The binder covers a broad surface on an endonuclease from Actinomycetota: a largely nonpolar helix face bordered by acidic side chains, the edge of a β-strand, and the neighbouring loops and helix.

Target sequence: MEATIQAKVMSGIKTYLERRGFEILEEGWAHGSDSVDFIARDDEDESTLVFISCGITGNTGDGFPEDRLDRDSLERLAVAYLAEHTEEADFMIRFDYVNMLVIGESKALLRHHRNALCAF

Starting minibinder, 71 residues long: HLSYSEQISITFREFVRYFKQGDDLNARRAFRRLMELKRLRKIARGEKAPPRDDGPDHASLIDIDTGEPIQ

In silico complex, binder last:
Amino acid sequence: MEATIQAKVMSGIKTYLERRGFEILEEGWAHGSDSVDFIARDDEDESTLVFISCGITGNTGDGFPEDRLDRDSLERLAVAYLAEHTEEADFMIRFDYVNMLVIGESKALLRHHRNALCAF
Amino acid sequence: HLSYSEQISITFREFVRYFKQGDDLNARRAFRRLMELKRLRKIARGEKAPPRDDGPDHASLIDIDTGEPIQ
Repeated sequence: MEATIQAKVMSGIKTYLERRGFEILEEGWAHGSDSVDFIARDDEDESTLVFISCGITGNTGDGFPEDRLDRDSLERLAVAYLAEHTEEADFMIRFDYVNMLVIGESKALLRHHRNALCAF
Repeated sequence: HLSYSEQISITFREFVRYFKQGDDLNARRAFRRLMELKRLRKIARGEKAPPRDDGPDHASLIDIDTGEPIQ
């Protein structure tokens, strides 16, 4: 049974993150009705936790990914995660967006927007 | 007179208290203040401010079947 295009895209994003030096802590982490695709430690600042939302699009003309991110949902997730991991009280939270523009049957352009909400 | 680290410690304890009480409004307010204090501390230490997202910080071509970069 072939993996869905979404599963392949998610696997590709995970490989990208690991190659960049991110330490993946959670995949598909959920709290209540909210979820995020990855939670990872930043590659250069281990005291920064990055909540990573992923998208597949054929239309990348949005410019700024805020319209694809639910700030309230991500904050609820970050609040819950921070409260459950009190041993890491000193960590910083960042919200990133990774988009995969599917170009053909086996190729996609990966675009990584660091600090996509400019929240902090 | 309190340092950013001292303010962060105090605010974190308040954040945990509000969260445990189910006070979502104040827990989120405390969380936002924690992030602001940590940002200010980072700036005070001479570290770069986070970049604005005017576009992708990184782009690469990916083979969807393997997950590997093509270039």

Two binder helices lie over the target's Val79, Leu82 and Met92, and a long loop leads to a short strand that pairs with target residues 108 to 112. All changes in binding described here are computed from modelled structures, and nothing is measured. Each mutant carries one replacement in the binder and is compared with the reference, the best design up to that point.

The replacement D54P falls in the long loop, where Asp54 has no lasting contact with the target. The predicted effect is positive, and the mutant becomes the reference. Pro54 rests against the target's Cys118, and neighbouring contacts rearrange: binder Arg52 and Asp53 gain backbone hydrogen bonds to target Asn115, while binder Pro56 leaves target Arg111 and His113. Proline may favour a loop shape that fits this surface.

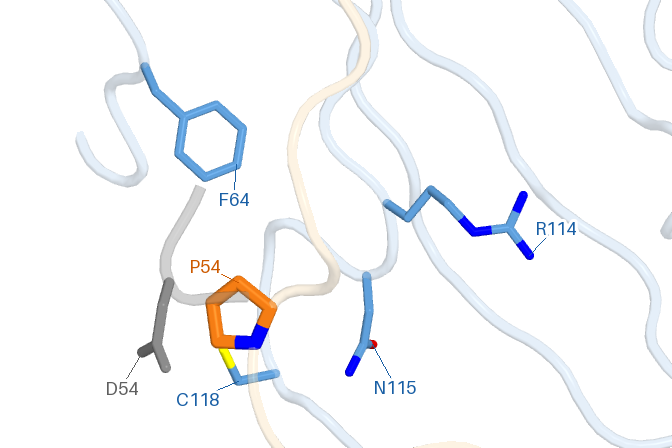
D54P near Asn115 and Cys118, with the old binder laid onto the new pose, the old side chain gray, the new one orange and target residues blue. Only one of the repeated predictions is pictured each time, with dashes for its possible hydrogen bonds; only those that persist from model to model count as bonds in the text.

In the binder's strand, I62L alters a residue that touches target Met100 and Leu110 and pairs with the backbone of Ala108. Predicted affinity holds level, so Ile62 stays. Leucine makes the same contacts, which suggests that side-chain branching matters little here.

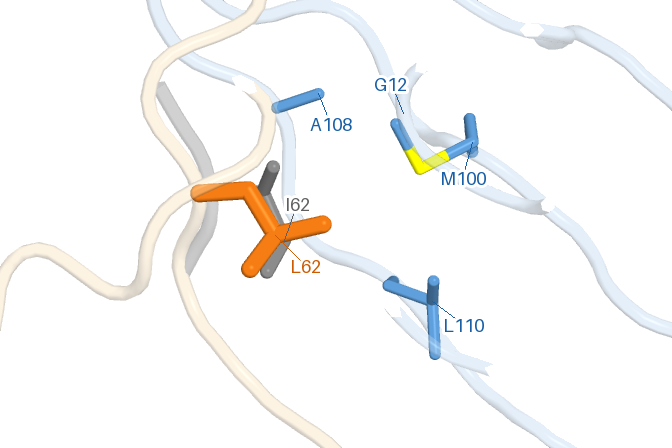
I62L beside the target's Met100, Ala108 and Leu110.

Binder Asp57 forms a salt bridge with the target's Arg111 and a hydrogen bond with His113, and D57L removes its carboxylate. This is predicted to boost binding, and Leu57 joins Pro54 in the reference. The leucine lies along target Arg111, His112 and His113, while farther off binder Phe19 gains contact with target His31. Arginine's methylene chain and histidine's ring both offer packing surface, and covering it may be worth more than polar bonds that compete with water.

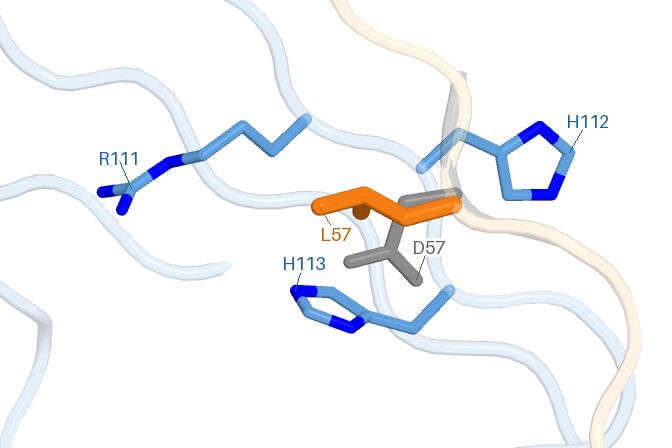
D57L with target residues Arg111, His112 and His113.

I64L changes a loop residue lodged among the target's Lys8, Val102 and residues 106 to 108. The replacement is expected neither to help nor to hurt, and is set aside. Leucine keeps the backbone hydrogen bond to Ser106 and trades Val102 for Val9, apparently an even exchange of nonpolar partners.

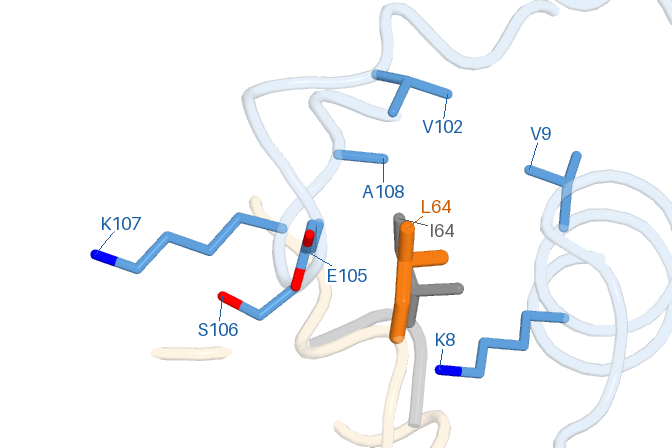
I64L among the target's Lys8, Val9, Val102 and Ser106.

On the binder's second helix, K38T shortens a lysine that hydrogen-bonds to the backbone of target Ala89 and Phe91 and leans on Asp90 and Met92. The predicted effect is neutral, and Lys38 remains. Threonine retains only the Met92 contact, though binder Arg39 now reaches that methionine too. The lysine's hydrogen bonds may yield little beyond the cost of shedding water.

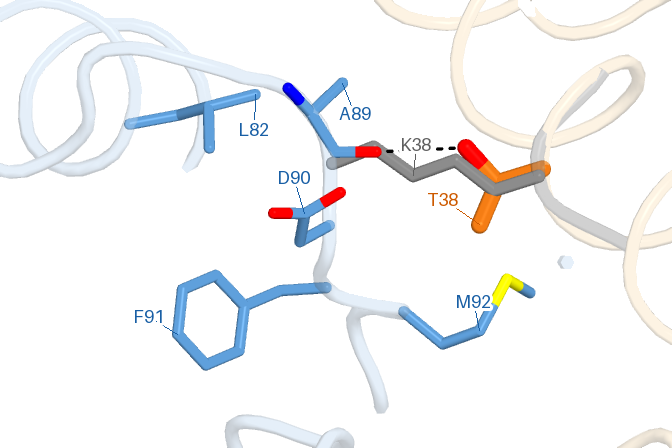
K38T facing the target segment from Ala89 to Met92.

Phe15, on the binder's first helix, covers the target's Val79, Leu82 and Ala83, and F15M exchanges its ring for a flexible chain. Predicted affinity rises, and Met15 is carried forward. Methionine itself touches only Val79, but other binder residues gain partners: Val16 meets target Ala83, Asp24 meets Arg76, and Arg52 hydrogen-bonds to the backbone of Phe120. The slimmer side chain may let the helices settle more comfortably on the target.

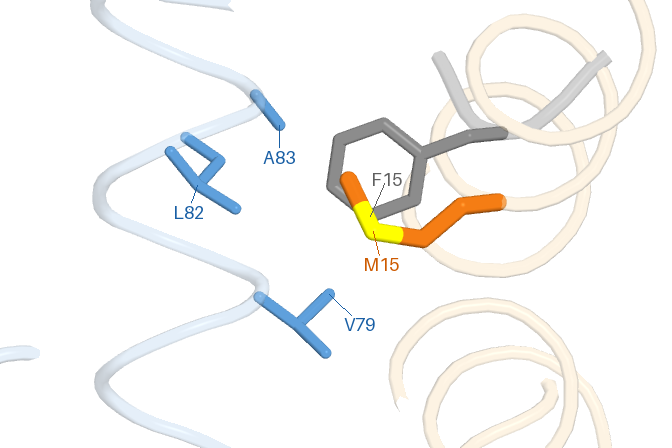
F15M over the target's Val79, Leu82 and Ala83.

H58E puts an acid in the binder's strand, where His58 lies against target Tyr16 and hydrogen-bonds to Arg20. Binding is predicted to stay much the same, and the reference stands. Glutamate forms salt bridges with target Arg20 and Arg114 and a hydrogen bond with Tyr16, while binder Arg52 loses its bond to Phe120. The cost of desolvating a charge could offset the new pairings.

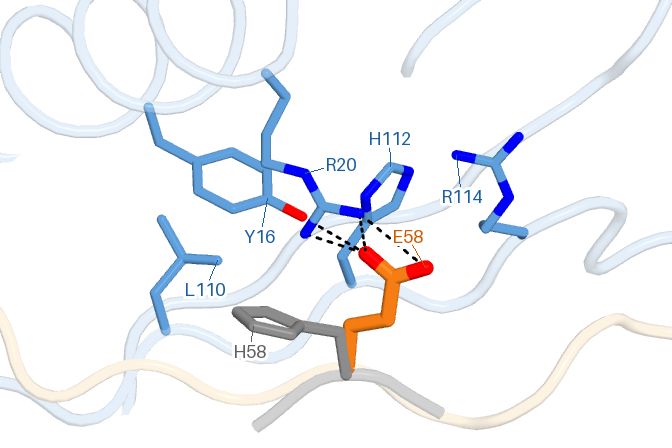
H58E with the target's Tyr16, Arg20 and Arg114.

E36R reverses the charge of a residue on the binder's second helix that only grazes target Phe120. Predicted affinity neither rises nor falls, so Glu36 is kept. Arginine finds no stable partner on the target, as suits a position at the margin of the interface.

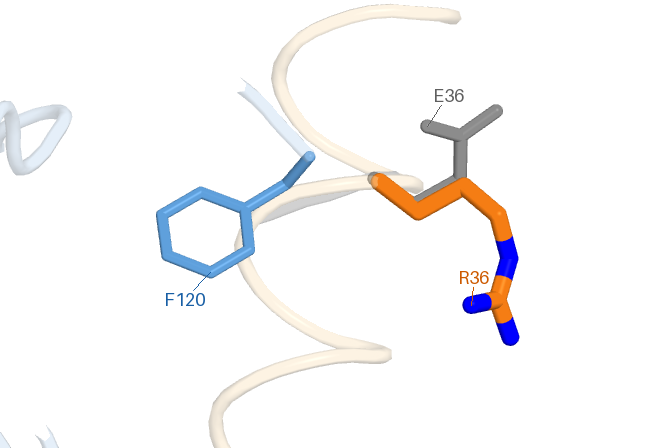
E36R near the target's Phe120.

The binder's Asp65 pairs with the charge of target Lys8, and D65L makes it nonpolar. No appreciable change in binding is expected, and the replacement is dropped. Leucine lies against the same lysine, so packing plausibly makes up for the lost salt bridge.

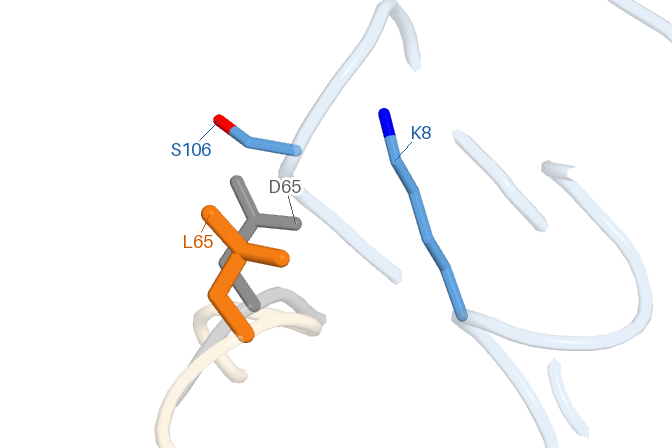
D65L beside target residues Lys8 and Ser106.

Back in the long loop, D53V replaces an aspartate that holds target Asn115 through a backbone hydrogen bond. The mutant matches the reference in predicted affinity and is not adopted. Valine preserves the bond, which presumably depends little on the side chain.

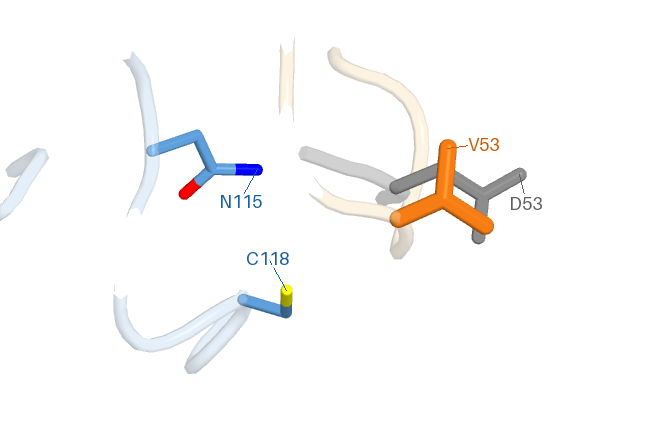
D53V next to the target's Asn115 and Cys118.

R52L acts on the adjacent binder residue, which also bonds to target Asn115 and both touches and hydrogen-bonds to Phe120. Its predicted effect is negligible, leaving Arg52 in place. Leucine merely brushes Asn115 and Cys118, and binder Lys42 gains a hydrogen bond to target Ser47. The contacts do not readily explain why so much can be given up.

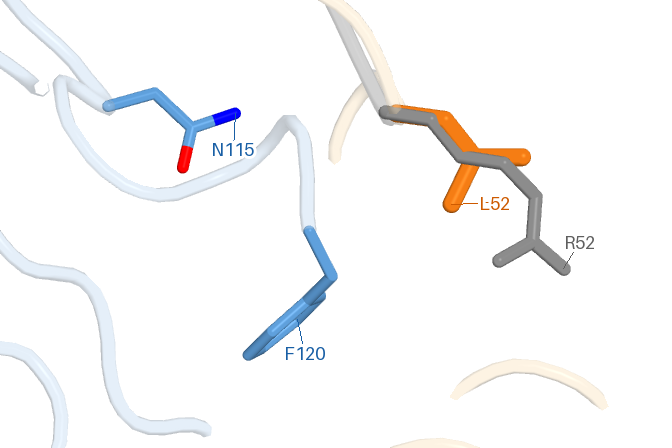
R52L with the target's Asn115 and Phe120.

H58Y offers a larger ring in place of the binder histidine that meets target Tyr16 and Arg20. This is predicted to leave binding about where it is, and histidine is retained. Tyrosine packs against Tyr16, Arg20 and His112 but lacks the hydrogen bond to Arg20, so added surface may balance a lost polar contact.

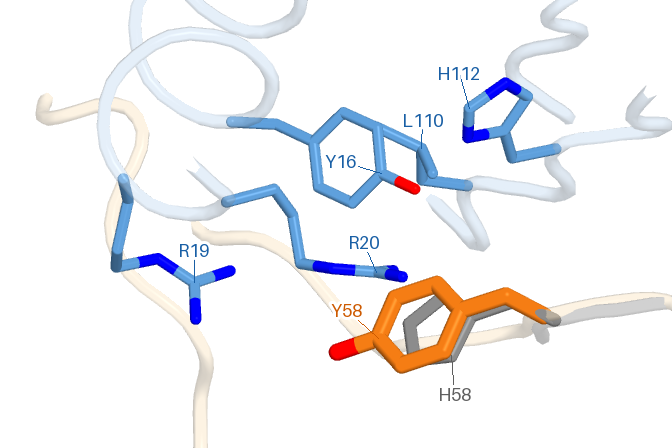
H58Y among target residues Tyr16, Arg20 and His112.

With K38F, an aromatic ring replaces the binder lysine that bonds to the backbone of target Ala89 and Phe91. Predicted affinity is essentially unchanged, as is the reference. Phenylalanine spreads over target residues 89 to 92 without those hydrogen bonds, which again appear dispensable.

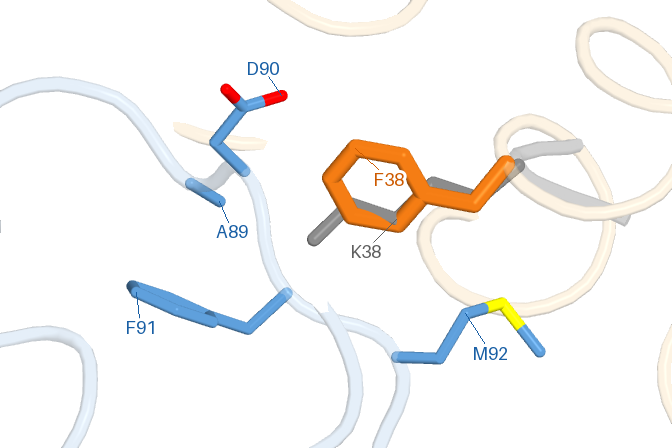
K38F alongside the target's Ala89, Asp90, Phe91 and Met92.

K38A cuts the same lysine, which also rests on target Asp90, Phe91 and Met92, back to a methyl group. The predicted effect is neutral, and the mutant is set aside. Alanine scarcely reaches Phe91 and Met92. Since threonine, phenylalanine and alanine all serve about as well as lysine, this side chain probably contributes little overall.

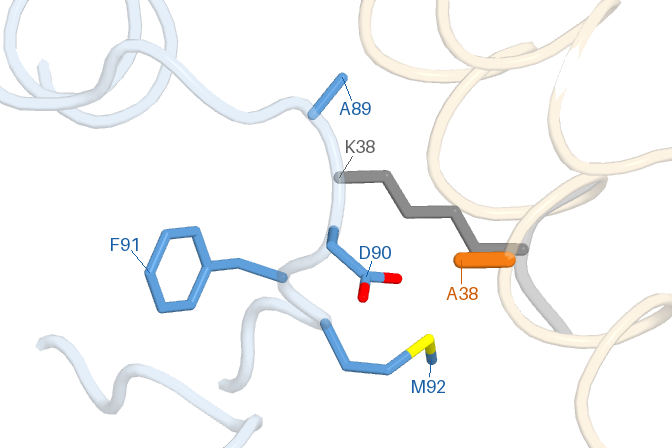
K38A opposite target residues Ala89 to Met92.

H58D places a short acid where the binder's histidine contacts target Tyr16 and Arg20. It is expected to make little difference to binding, and His58 stays. Aspartate forms a salt bridge with Arg20 and lets go of Tyr16. Every residue tried here keeps the backbone pairing with target His112, which may be the position's main contribution.

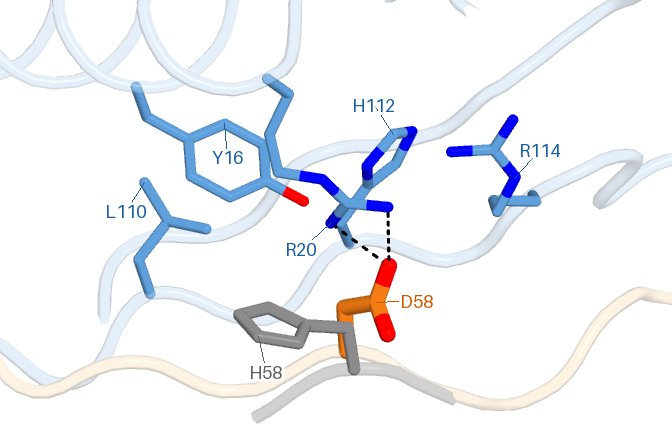
D58 and H58 in the replacement H58D, near the target's Tyr16, Arg20 and His112.

P54S exchanges the binder proline that rests on target Cys118 for a small, more flexible residue. Predicted affinity remains similar, and the reference keeps Pro54. Serine makes only glancing contact with target Arg114, Asn115 and Cys118. The earlier gain from D54P may therefore owe more to removing aspartate than to proline's rigidity or packing.

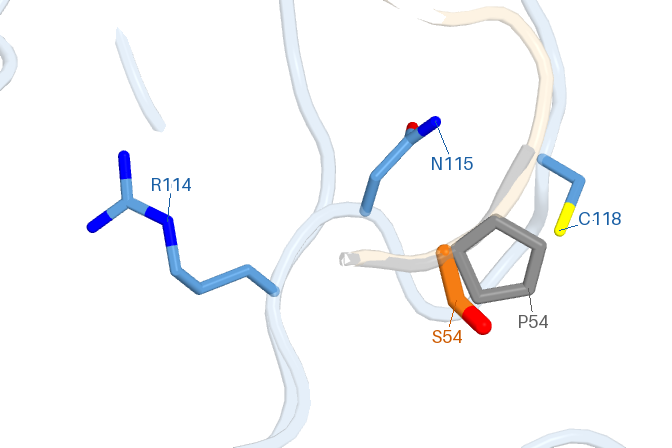
P54S by the target's Arg114, Asn115 and Cys118.

E68D shortens a binder loop residue that forms a salt bridge with target Arg19. The replacement is predicted neither to boost nor to diminish binding, and is not kept. Aspartate makes the same bridge, probably because the loop and the arginine can adjust to its shorter reach.

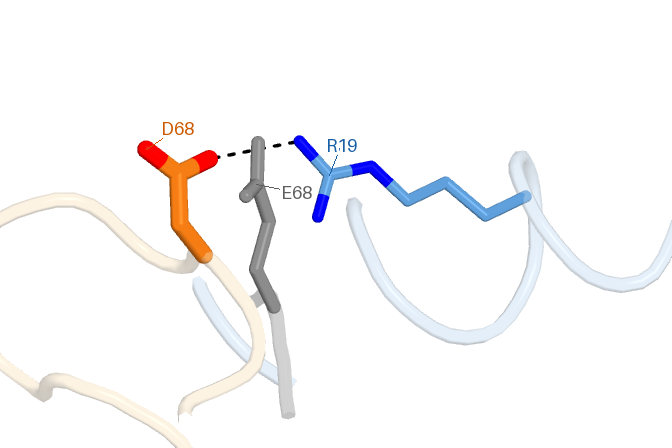
E68D and the target's Arg19.

On the binder's first helix, Phe19 contacts target His31, Val79, Ala80 and Ala83, and F19H gives it a smaller, polar ring. Modelled affinity holds steady, so phenylalanine remains. Histidine loses His31 but still covers the other residues, suggesting that either flat ring can fill this site.

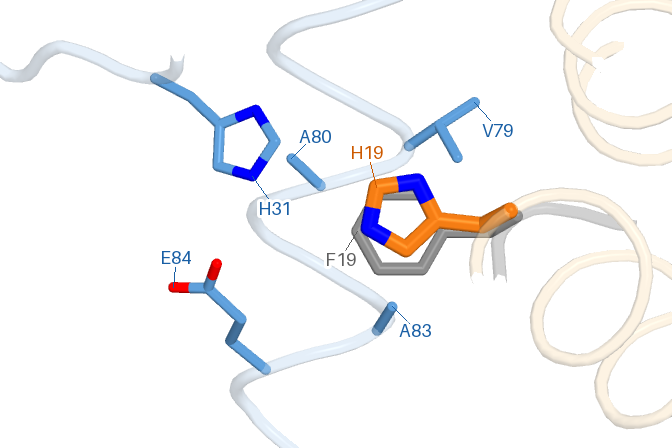
F19H over target residues His31, Val79, Ala80 and Ala83.

G67F adds a bulky side chain where a binder glycine lightly touches target Gly12 and Thr15. The predicted effect is neutral, and Gly67 is retained. Phenylalanine lies on target Lys8 and Gly12 and makes a backbone hydrogen bond to Arg19. Elsewhere, binder Ile62 shifts from target Leu110 to Ala108 and binder Phe12 leaves Thr86, so accommodating the ring may cancel its benefit.

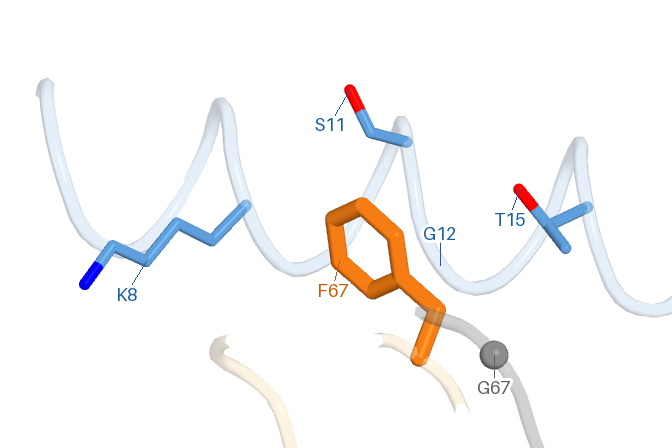
G67F against the target's Lys8, Ser11, Gly12 and Thr15.

The best design of the series combines F15M, D54P and D57L. Its predicted binding is far better than that of the starting design, and its interface is modelled with confidence.

Final sequence: HLSYSEQISITFREMVRYFKQGDDLNARRAFRRLMELKRLRKIARGEKAPPRDPGPLHASLIDIDTGEPIQ

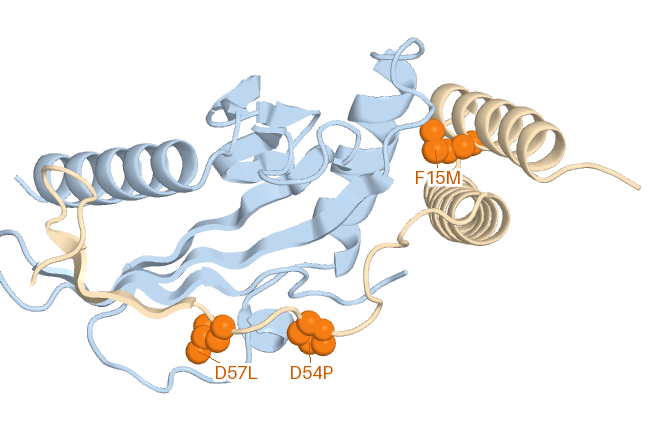
The whole final complex, with the target pale blue, the binder pale orange and the side chains that differ from the start as orange spheres.

The predictions favour a binder that joins a nonpolar helical face to a paired strand. Binder Phe12, Met15, Val16, Phe19, Phe31 and Met35 cover the target patch around Val79, Leu82, Ala83 and Ile93. At its rim, binder Arg28, Arg32 and Arg41 meet the target acids Asp72, Glu75 and Asp90. Binder positions 58, 60, 62 and 64 hydrogen-bond to the target's backbone, with isoleucine or leucine serving at 62 and 64. Most of the helical contacts are never varied, so their importance is inferred from the structure alone.

The clearest predicted preferences are for flexible methionine at binder position 15, leucine at 57, and proline or serine at 54. The choices to avoid are phenylalanine at 15 and aspartate at 54 or 57, even though Asp57 can form a salt bridge. Positions 38 and 58 accept varied chemistry, and extra salt bridges or aromatic bulk there bring no predicted gain in affinity.